Mutating a minibinder against a GINS subunit domain-containing protein

The target is a GINS subunit domain-containing protein from Euryarchaeota: MEVTGIKDITIETGKDVYTIKSEKNIDMPEWLALFLEEEKIVKIKIYDNKYYQRIILEEKKDRKLSSLDEDFYELAEISLKKTDPKHRKKLVISLKELIDLRVRKLTQLAIQNAEIKIPHRERILYNRIKEDIKNWFADVEGMFDGDRV

The starting minibinder is: QRFYDSEELAEEFKEYQEALRGLKISFGGSDDPEEREKLLRRFAEYFARKMKELIKLMKEAEAQ

Predicted starting complex, target first:
């Protein structure tokens, strides 16, 4: 998650070091970004409708599933909450369009049982779709073989 | 109604525990010990709340 520093501070965790400088951008995990924003040490970068419209265009460009960051949906939720109410409706419409485009591709990939790299929230959906399709095919195959399981 | 993977929740819980164990904070300008200790306390309180919420979600996911 990209943030802009407000204060000069260094935070060292077990494996990672985050050097925050005023007016400088840095990437960090969502959990740390949320805490540091509450403490007014960083400001989380939010995105507008133009950003999501560019992603929609890339998703429409070919049949491949576009690469999204692991925290994409969490950041979209933050952007919705912080967006001016008069602009929020357009952002909701854009996010719904993007989600619809990706669900169509994810369904096709699930039928193929493909190994793919997707955000955590899409992984939950994708695994459920694959399981349901697998169970349906198993039921149908049992009809052909006459075997019981 | 939230969808959770119990394995992913457990990994998130371990990540929070590790972050708290090794936590060190340094200011880039002046090193105010009182301000640093105050921030460390708030950090610990924040993560304690998050870990309680995570345990609750793990119990709810198991009940689904």
């Amino acid at each position: 998650m990209e943030v802009t520093g407000i204060k000069d501070i260094t935070i060292e965790t077990g494996k990672d070091v985050y050097t925050i400088k005023s007016e400088k951008n840095i990437d960090m995990p969502e959990w740390l970004a949320l805490f540091l924003e509450e403490e007014k040490i960083v400001k989380i970068k939010i995105y507008d409708n133009k950003y999501y419209q560019r992603i929609i265009l890339e998703e429409k460009k070919d049949r491949k599933l576009s690469s999204l960051d692991e925290d994409f949906y969490e950041l979209a939720e933050i952007s919705l909450k912080k967006t001016d109410p008069k602009h929020r409706k357009k952002l909701v419409i854009s996010l719904k369009e993007l989600i619809d485009l990706r669900v169509r591709k994810l369904t096709q990939l699930a039928i193929q049982n493909a190994e793919i790299k997707i955000p955590h929230r899409e992984r939950i959906l994708y695994n459920r779709i694959k399981e349901d399709i697998k169970n349906w095919f198993a039921d149908v195959e049992g009809m052909f073989d006459g075997d019981r399981v | 109604q939230r969808f959770y993977d119990s394995e992913e929740l457990a990994e998130e819980f371990k990540e929070y525990q590790e972050a708290l164990r090794g936590l060190k904070i340094s200011f880039g300008g002046s090193d105010d010990p009182e301000e640093r200790e105050k921030l460390l306390r708030r950090f610990a309180e924040y993560f304690a709340r998050k870990m309680k919420e995570l345990i609750k979600l793990m119990k709810e996911a198991e009940a689904q």

All structures and binding changes here are computed predictions that no measurement has confirmed.

1. Predicted binding after Gln1Ser, Phe43Ala and Leu54Thr is better than that of the starting design. In the binder's second helix, Phe43 lies against target Trp31, Leu32 and Phe35, while alanine reaches only Phe35. Positions 1 and 54 make no lasting contact either way. Binder Asp5, Glu15 and Leu23 newly meet target Ile124, Trp31 and Ile11, respectively, so the interface may settle differently, though no single mutation can take the credit. This becomes the running best.

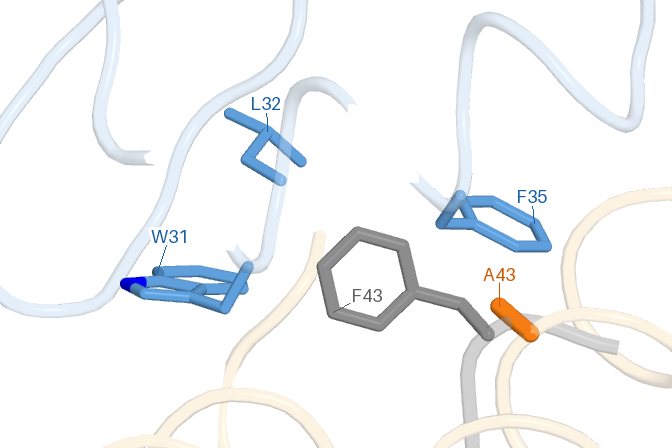
Phe43Ala, with the old side chain gray, the new one orange, and target Trp31, Leu32 and Phe35 blue. Throughout, dashed lines are the polar contacts of just the one model drawn; only those that persist from model to model count as bonds in the text.

2. Versus the running best, Glu35Leu is predicted to bind worse. This second-helix glutamate has no stable partner, whereas leucine reaches target Ile41. The binder shifts, gaining salt bridges to target Glu38 and Glu39 but losing the one from its Arg2 to target Glu77, along with Asp5's contact with target Ile124. The rearrangement may cost more than the hydrophobic contact earns, and the mutation is dropped.

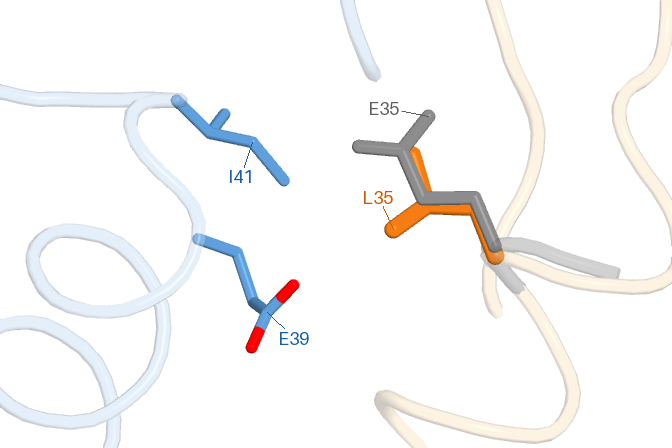
Glu35Leu near target Glu39 and Ile41, with the old binder overlaid on the new pose.

3. With Gly28Lys, Ala43Trp and Tyr46Val, the binder is expected to bind far less avidly. Loop residue 28 switches its backbone hydrogen bond from target Asp8 to Thr10 and forms a salt bridge with target Glu12. Trp43 adds contact with target Trp31, Val46 keeps target Phe35 but loses Glu38, and the whole binder moves. Disturbed strand pairing or altered helix packing could be responsible. None is kept.

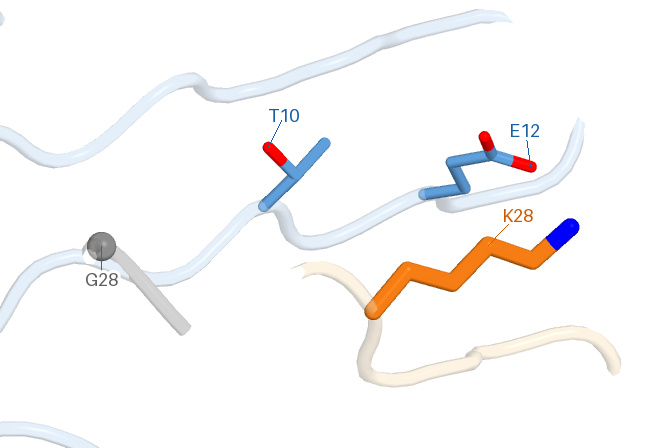
Gly28Lys beside target Thr10 and Glu12, with the old binder superimposed on the new pose.

4. Modelled binding after Tyr4Phe, Ile25Val and Tyr46Leu is far worse than that of the running best. Beforehand, the binder's loop Tyr4 grazes target Arg128, strand Ile25 rests on target Ile9 and Ile11, and helical Tyr46 meets target Phe35 and Glu38. The mutant cannot be placed reliably, so its contacts are unknown. Shrinking two packing side chains is a plausible cause, and the set is discarded.

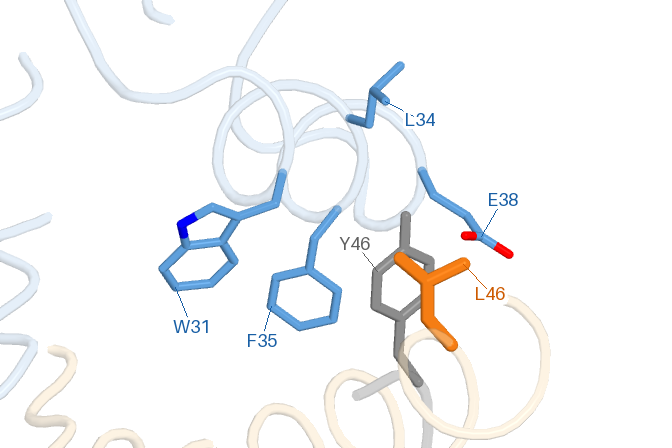
Tyr46Leu with target Trp31, Leu34, Phe35 and Glu38.

5. Versus the running best, Phe47Ile binds better in the prediction. This second-helix phenylalanine touches target Trp31 and Phe35, and isoleucine keeps only Trp31. Binder Gly22 gains a backbone hydrogen bond with target Gly14, and binder Ala19 and Arg42 meet target Thr13 and Phe35, respectively, although binder Glu15, Leu23 and Ile25 lose some packing. A smaller hydrophobic side chain may let the helix and strand seat more comfortably. The mutation joins the running best.

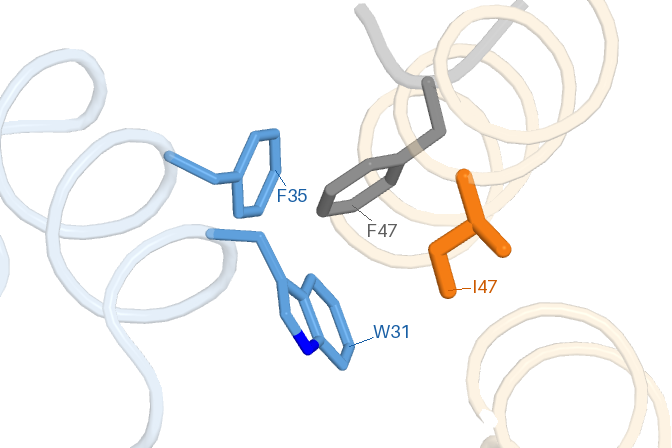
Phe47Ile with target Trp31 and Phe35.

6. With Phe3Leu, Glu8Leu and Glu15Lys, the binder may well bind much as before, according to the prediction. Loop residue 3 gives up its contacts with target Arg121, Ile124 and Arg128. In the first helix, Leu8 rests against target His120, which glutamate only brushes, and Lys15 loses the hydrogen bond to target Trp31. Either these contacts matter little or the changes cancel. The running best stands.

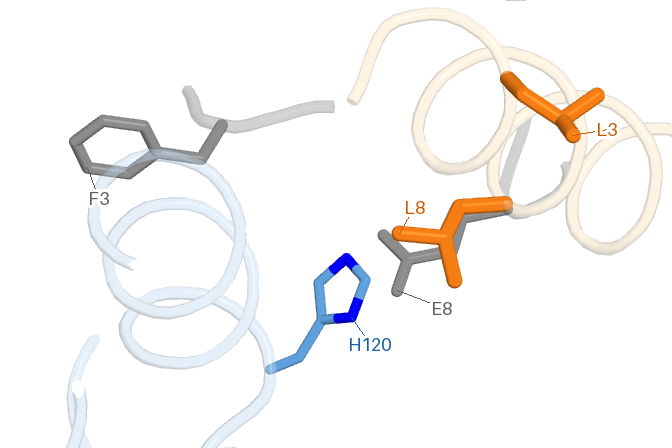
Phe3Leu and Glu8Leu with target His120, the old binder overlaid on the new pose.

7. Computed binding after Phe3Asp, Glu12Met and Ser26Lys is on par with that of the running best. Binder Asp3 merely skims target His120 and Ile124 in place of the ring's packing, while binder Tyr4 gains contact with His120. First-helix position 12 stays unengaged, and strand position 26 keeps its backbone hydrogen bond to target Thr10. The binder's Phe3 again looks dispensable, and nothing is carried forward.

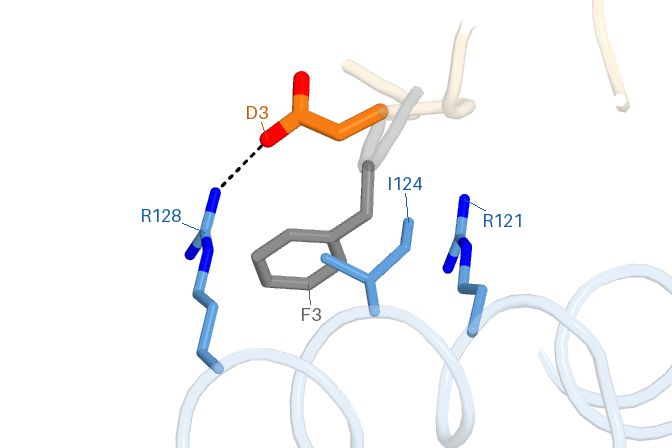
Phe3Asp with target Arg121, Ile124 and Arg128.

8. Versus the running best, the combination of Arg2Lys, Phe3Tyr and Gly29Arg is predicted to bind about equally well. All three sit in binder loops. Position 2 has no persistent partner before or after, Tyr3 retains only target Ile124, and Arg29 loses glycine's faint contact with target Asp8. A positive charge near that aspartate yields no salt bridge here. The running best is unchanged.

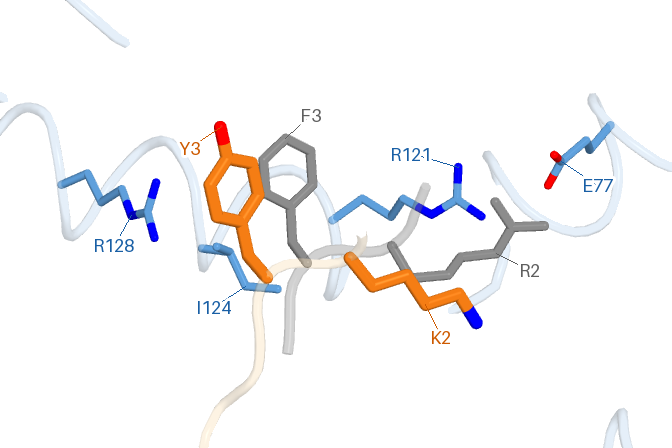
Phe3Tyr and Arg2Lys with target Glu77, Arg121, Ile124 and Arg128.

9. With Phe3Lys, Ile25Leu and Lys50Asp, the binder is predicted to bind far less avidly. In the running best, Phe3 lies against target Arg121, Ile124 and Arg128, Ile25 meets target Ile11, and second-helix Lys50 grazes target Trp31. No dependable binding geometry emerges for the mutant. Losing a beta-branched, strand-favoring residue at 25 could hurt, but so could either charge change. All are dropped.

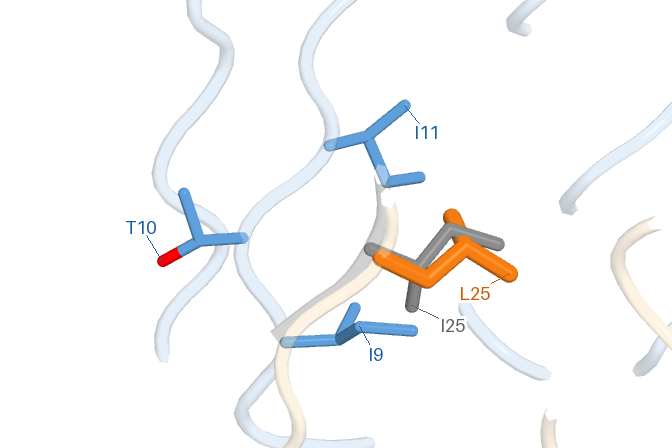
Ile25Leu with target Ile9, Thr10 and Ile11.

10. Predicted binding after Ser1Gln, Glu15Ile and Ile25Glu is far worse than that of the running best. Binder position 1 remains free, and Ile15 trades a hydrogen bond to target Trp31 for a glancing touch. Glu25 leaves target Ile11 and only skims Thr10, while binder Gly22 and Gly28 lose their backbone bonds to target Gly14 and Asp8. A charge facing this hydrophobic surface probably loosens the strand pairing, though the trial does not isolate it. The set is rejected.

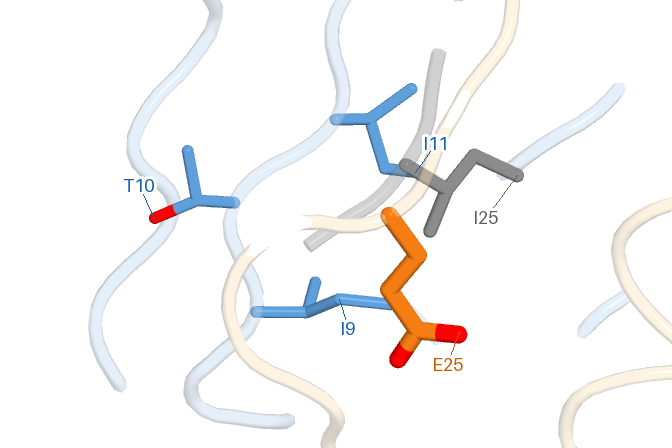
Ile25Glu with target Ile9, Thr10 and Ile11.

11. Versus the running best, Leu39Lys is computed to bind worse. This second-helix leucine nestles against target Phe35, Glu39 and Ile41. Lysine instead forms a salt bridge with target Glu39 and a hydrogen bond to its backbone, while binder Arg42 loses packing against that glutamate. The polar bonds, which compete with water, apparently fail to repay the lost hydrophobic contact. Leucine stays.

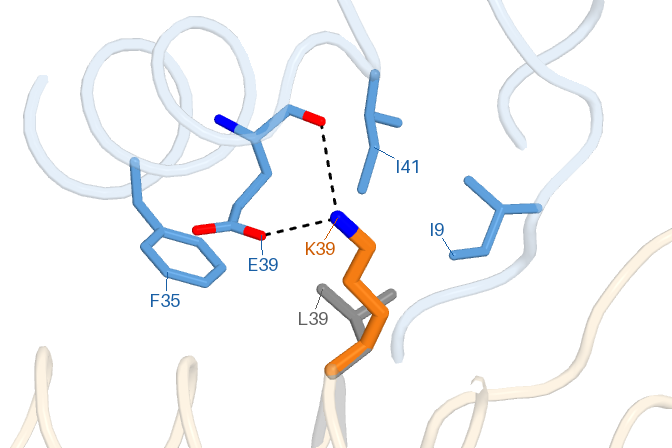
Leu39Lys with target Ile9, Phe35, Glu39 and Ile41.

12. With Glu7Ala, the binder is expected to hold the target much as before. Neither side chain at this first-helix position engages the target, which likely explains why removing the charge makes little difference. The mutation is not adopted.

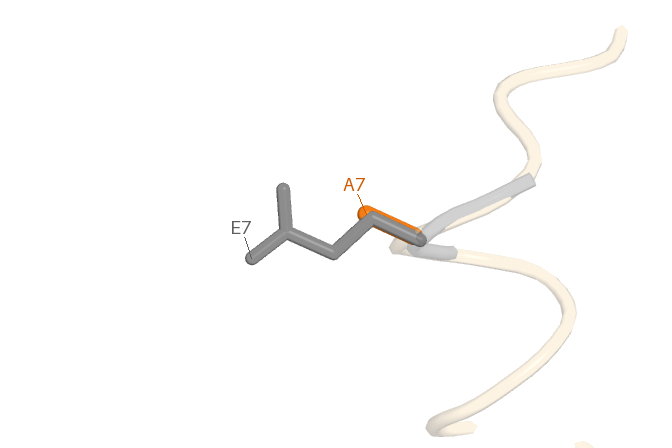
Glu7Ala, with no target residue near enough to draw.

13. Modelled binding after Ser26Lys alone is on par with that of the running best. Both residues hydrogen-bond to target Thr10 through the backbone, so the strand pairing seems indifferent to this side-chain swap. Serine is retained.

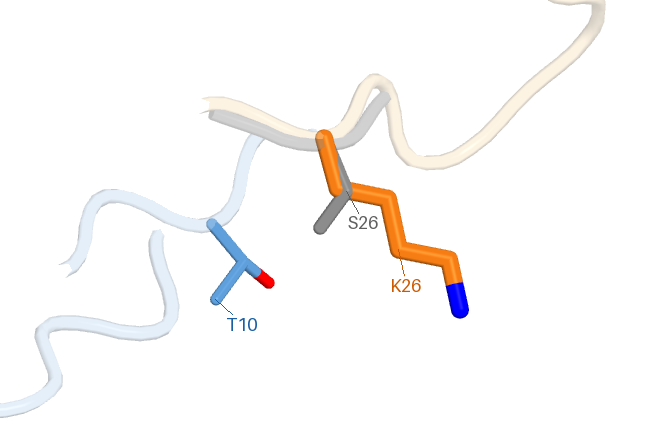
Ser26Lys with target Thr10.

14. Versus the running best, a design with Phe3Met, Glu8Asp and Ser26Arg is predicted to bind about equally well. Met3 keeps only target Ile124, and Asp8 turns a light touch on target His120 into a hydrogen bond. Arg26 preserves the backbone bond to target Thr10, leans on that residue and adds a salt bridge to target Glu12. The added contacts bring no evident net benefit, and the running best stands.

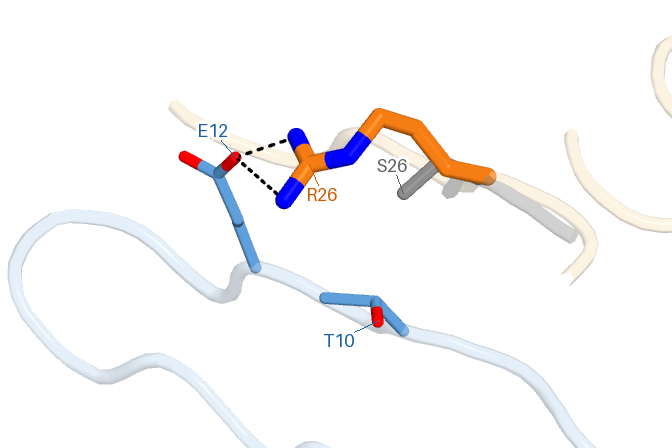
Ser26Arg with target Thr10 and Glu12.

15. With Ala43Phe, the binder may well bind just as before, by the computed comparison. Alanine touches only target Phe35, whereas the restored ring also reaches target Ile11, Trp31 and Leu32. The contacts do not explain why this gains nothing. The result cautions against crediting Phe43Ala for trial 1, although neighboring binder position 47 has since changed. Alanine stays.

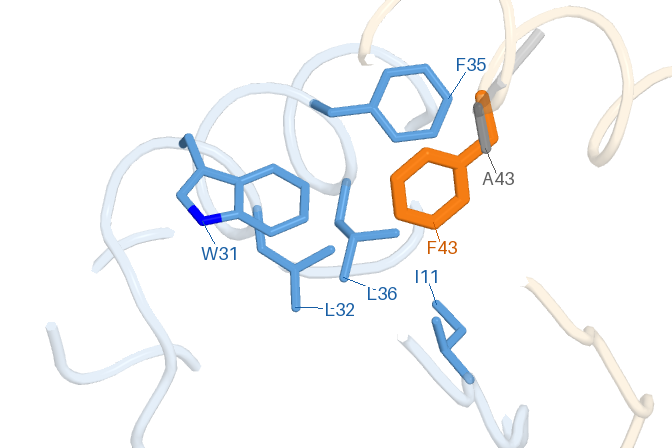
Ala43Phe with target Ile11, Trp31, Leu32, Phe35 and Leu36.

16. Predicted binding after Tyr16Ile, Leu39Val and Ile47Val is far worse than that of the running best. Beforehand, first-helix Tyr16 and second-helix Ile47 both press on target Trp31, and binder Leu39 covers target Phe35, Glu39 and Ile41. The mutant has no trustworthy placement. Trimming all three may leave the hydrophobic patch underfilled, and the added beta-branching at 16 and 39 suits helices poorly. None is kept.

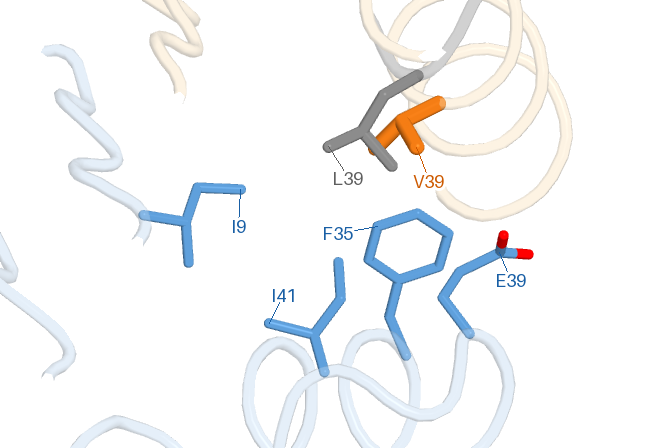
Leu39Val with target Ile9, Phe35, Glu39 and Ile41.

The overall best is the trial 5 design, which carries Gln1Ser, Phe43Ala, Phe47Ile and Leu54Thr and is predicted to bind far better than the start: SRFYDSEELAEEFKEYQEALRGLKISFGGSDDPEEREKLLRRAAEYIARKMKETIKLMKEAEAQ

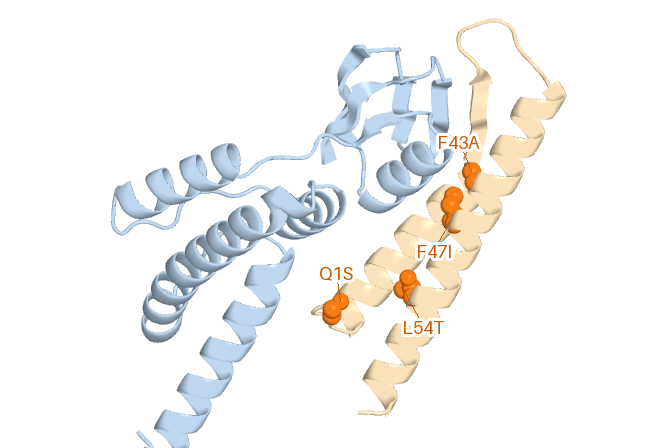
The final complex, with the target pale blue, the binder pale orange and the side chains that differ from the start as orange spheres.

The predictions favor a binder that pairs its backbone with the target's strand and covers the hydrophobic patch around target Trp31 and Phe35. Binder residues 22, 24, 26 and 28 bond to target Gly14, Glu12, Thr10 and Asp8, respectively, while binder Ile25 and Phe27 rest on target Ile11 and Ile9. On the helices, the favored choices are leucine over lysine at 39 and isoleucine over phenylalanine at 47, with either alanine or phenylalanine at 43. Binder Arg42 supplies a salt bridge to target Glu39.

Binder Ile25, Tyr46, Tyr16 and Gly28 look worth preserving, since every replacement accompanies a large predicted loss, though always alongside other mutations. Positions 7, 8 and 26 tolerate the substitutions tried, as does position 3 in most combinations. The predictions disfavor leucine at binder position 35, trading hydrophobic packing for charge, and shrinking several packing side chains at once.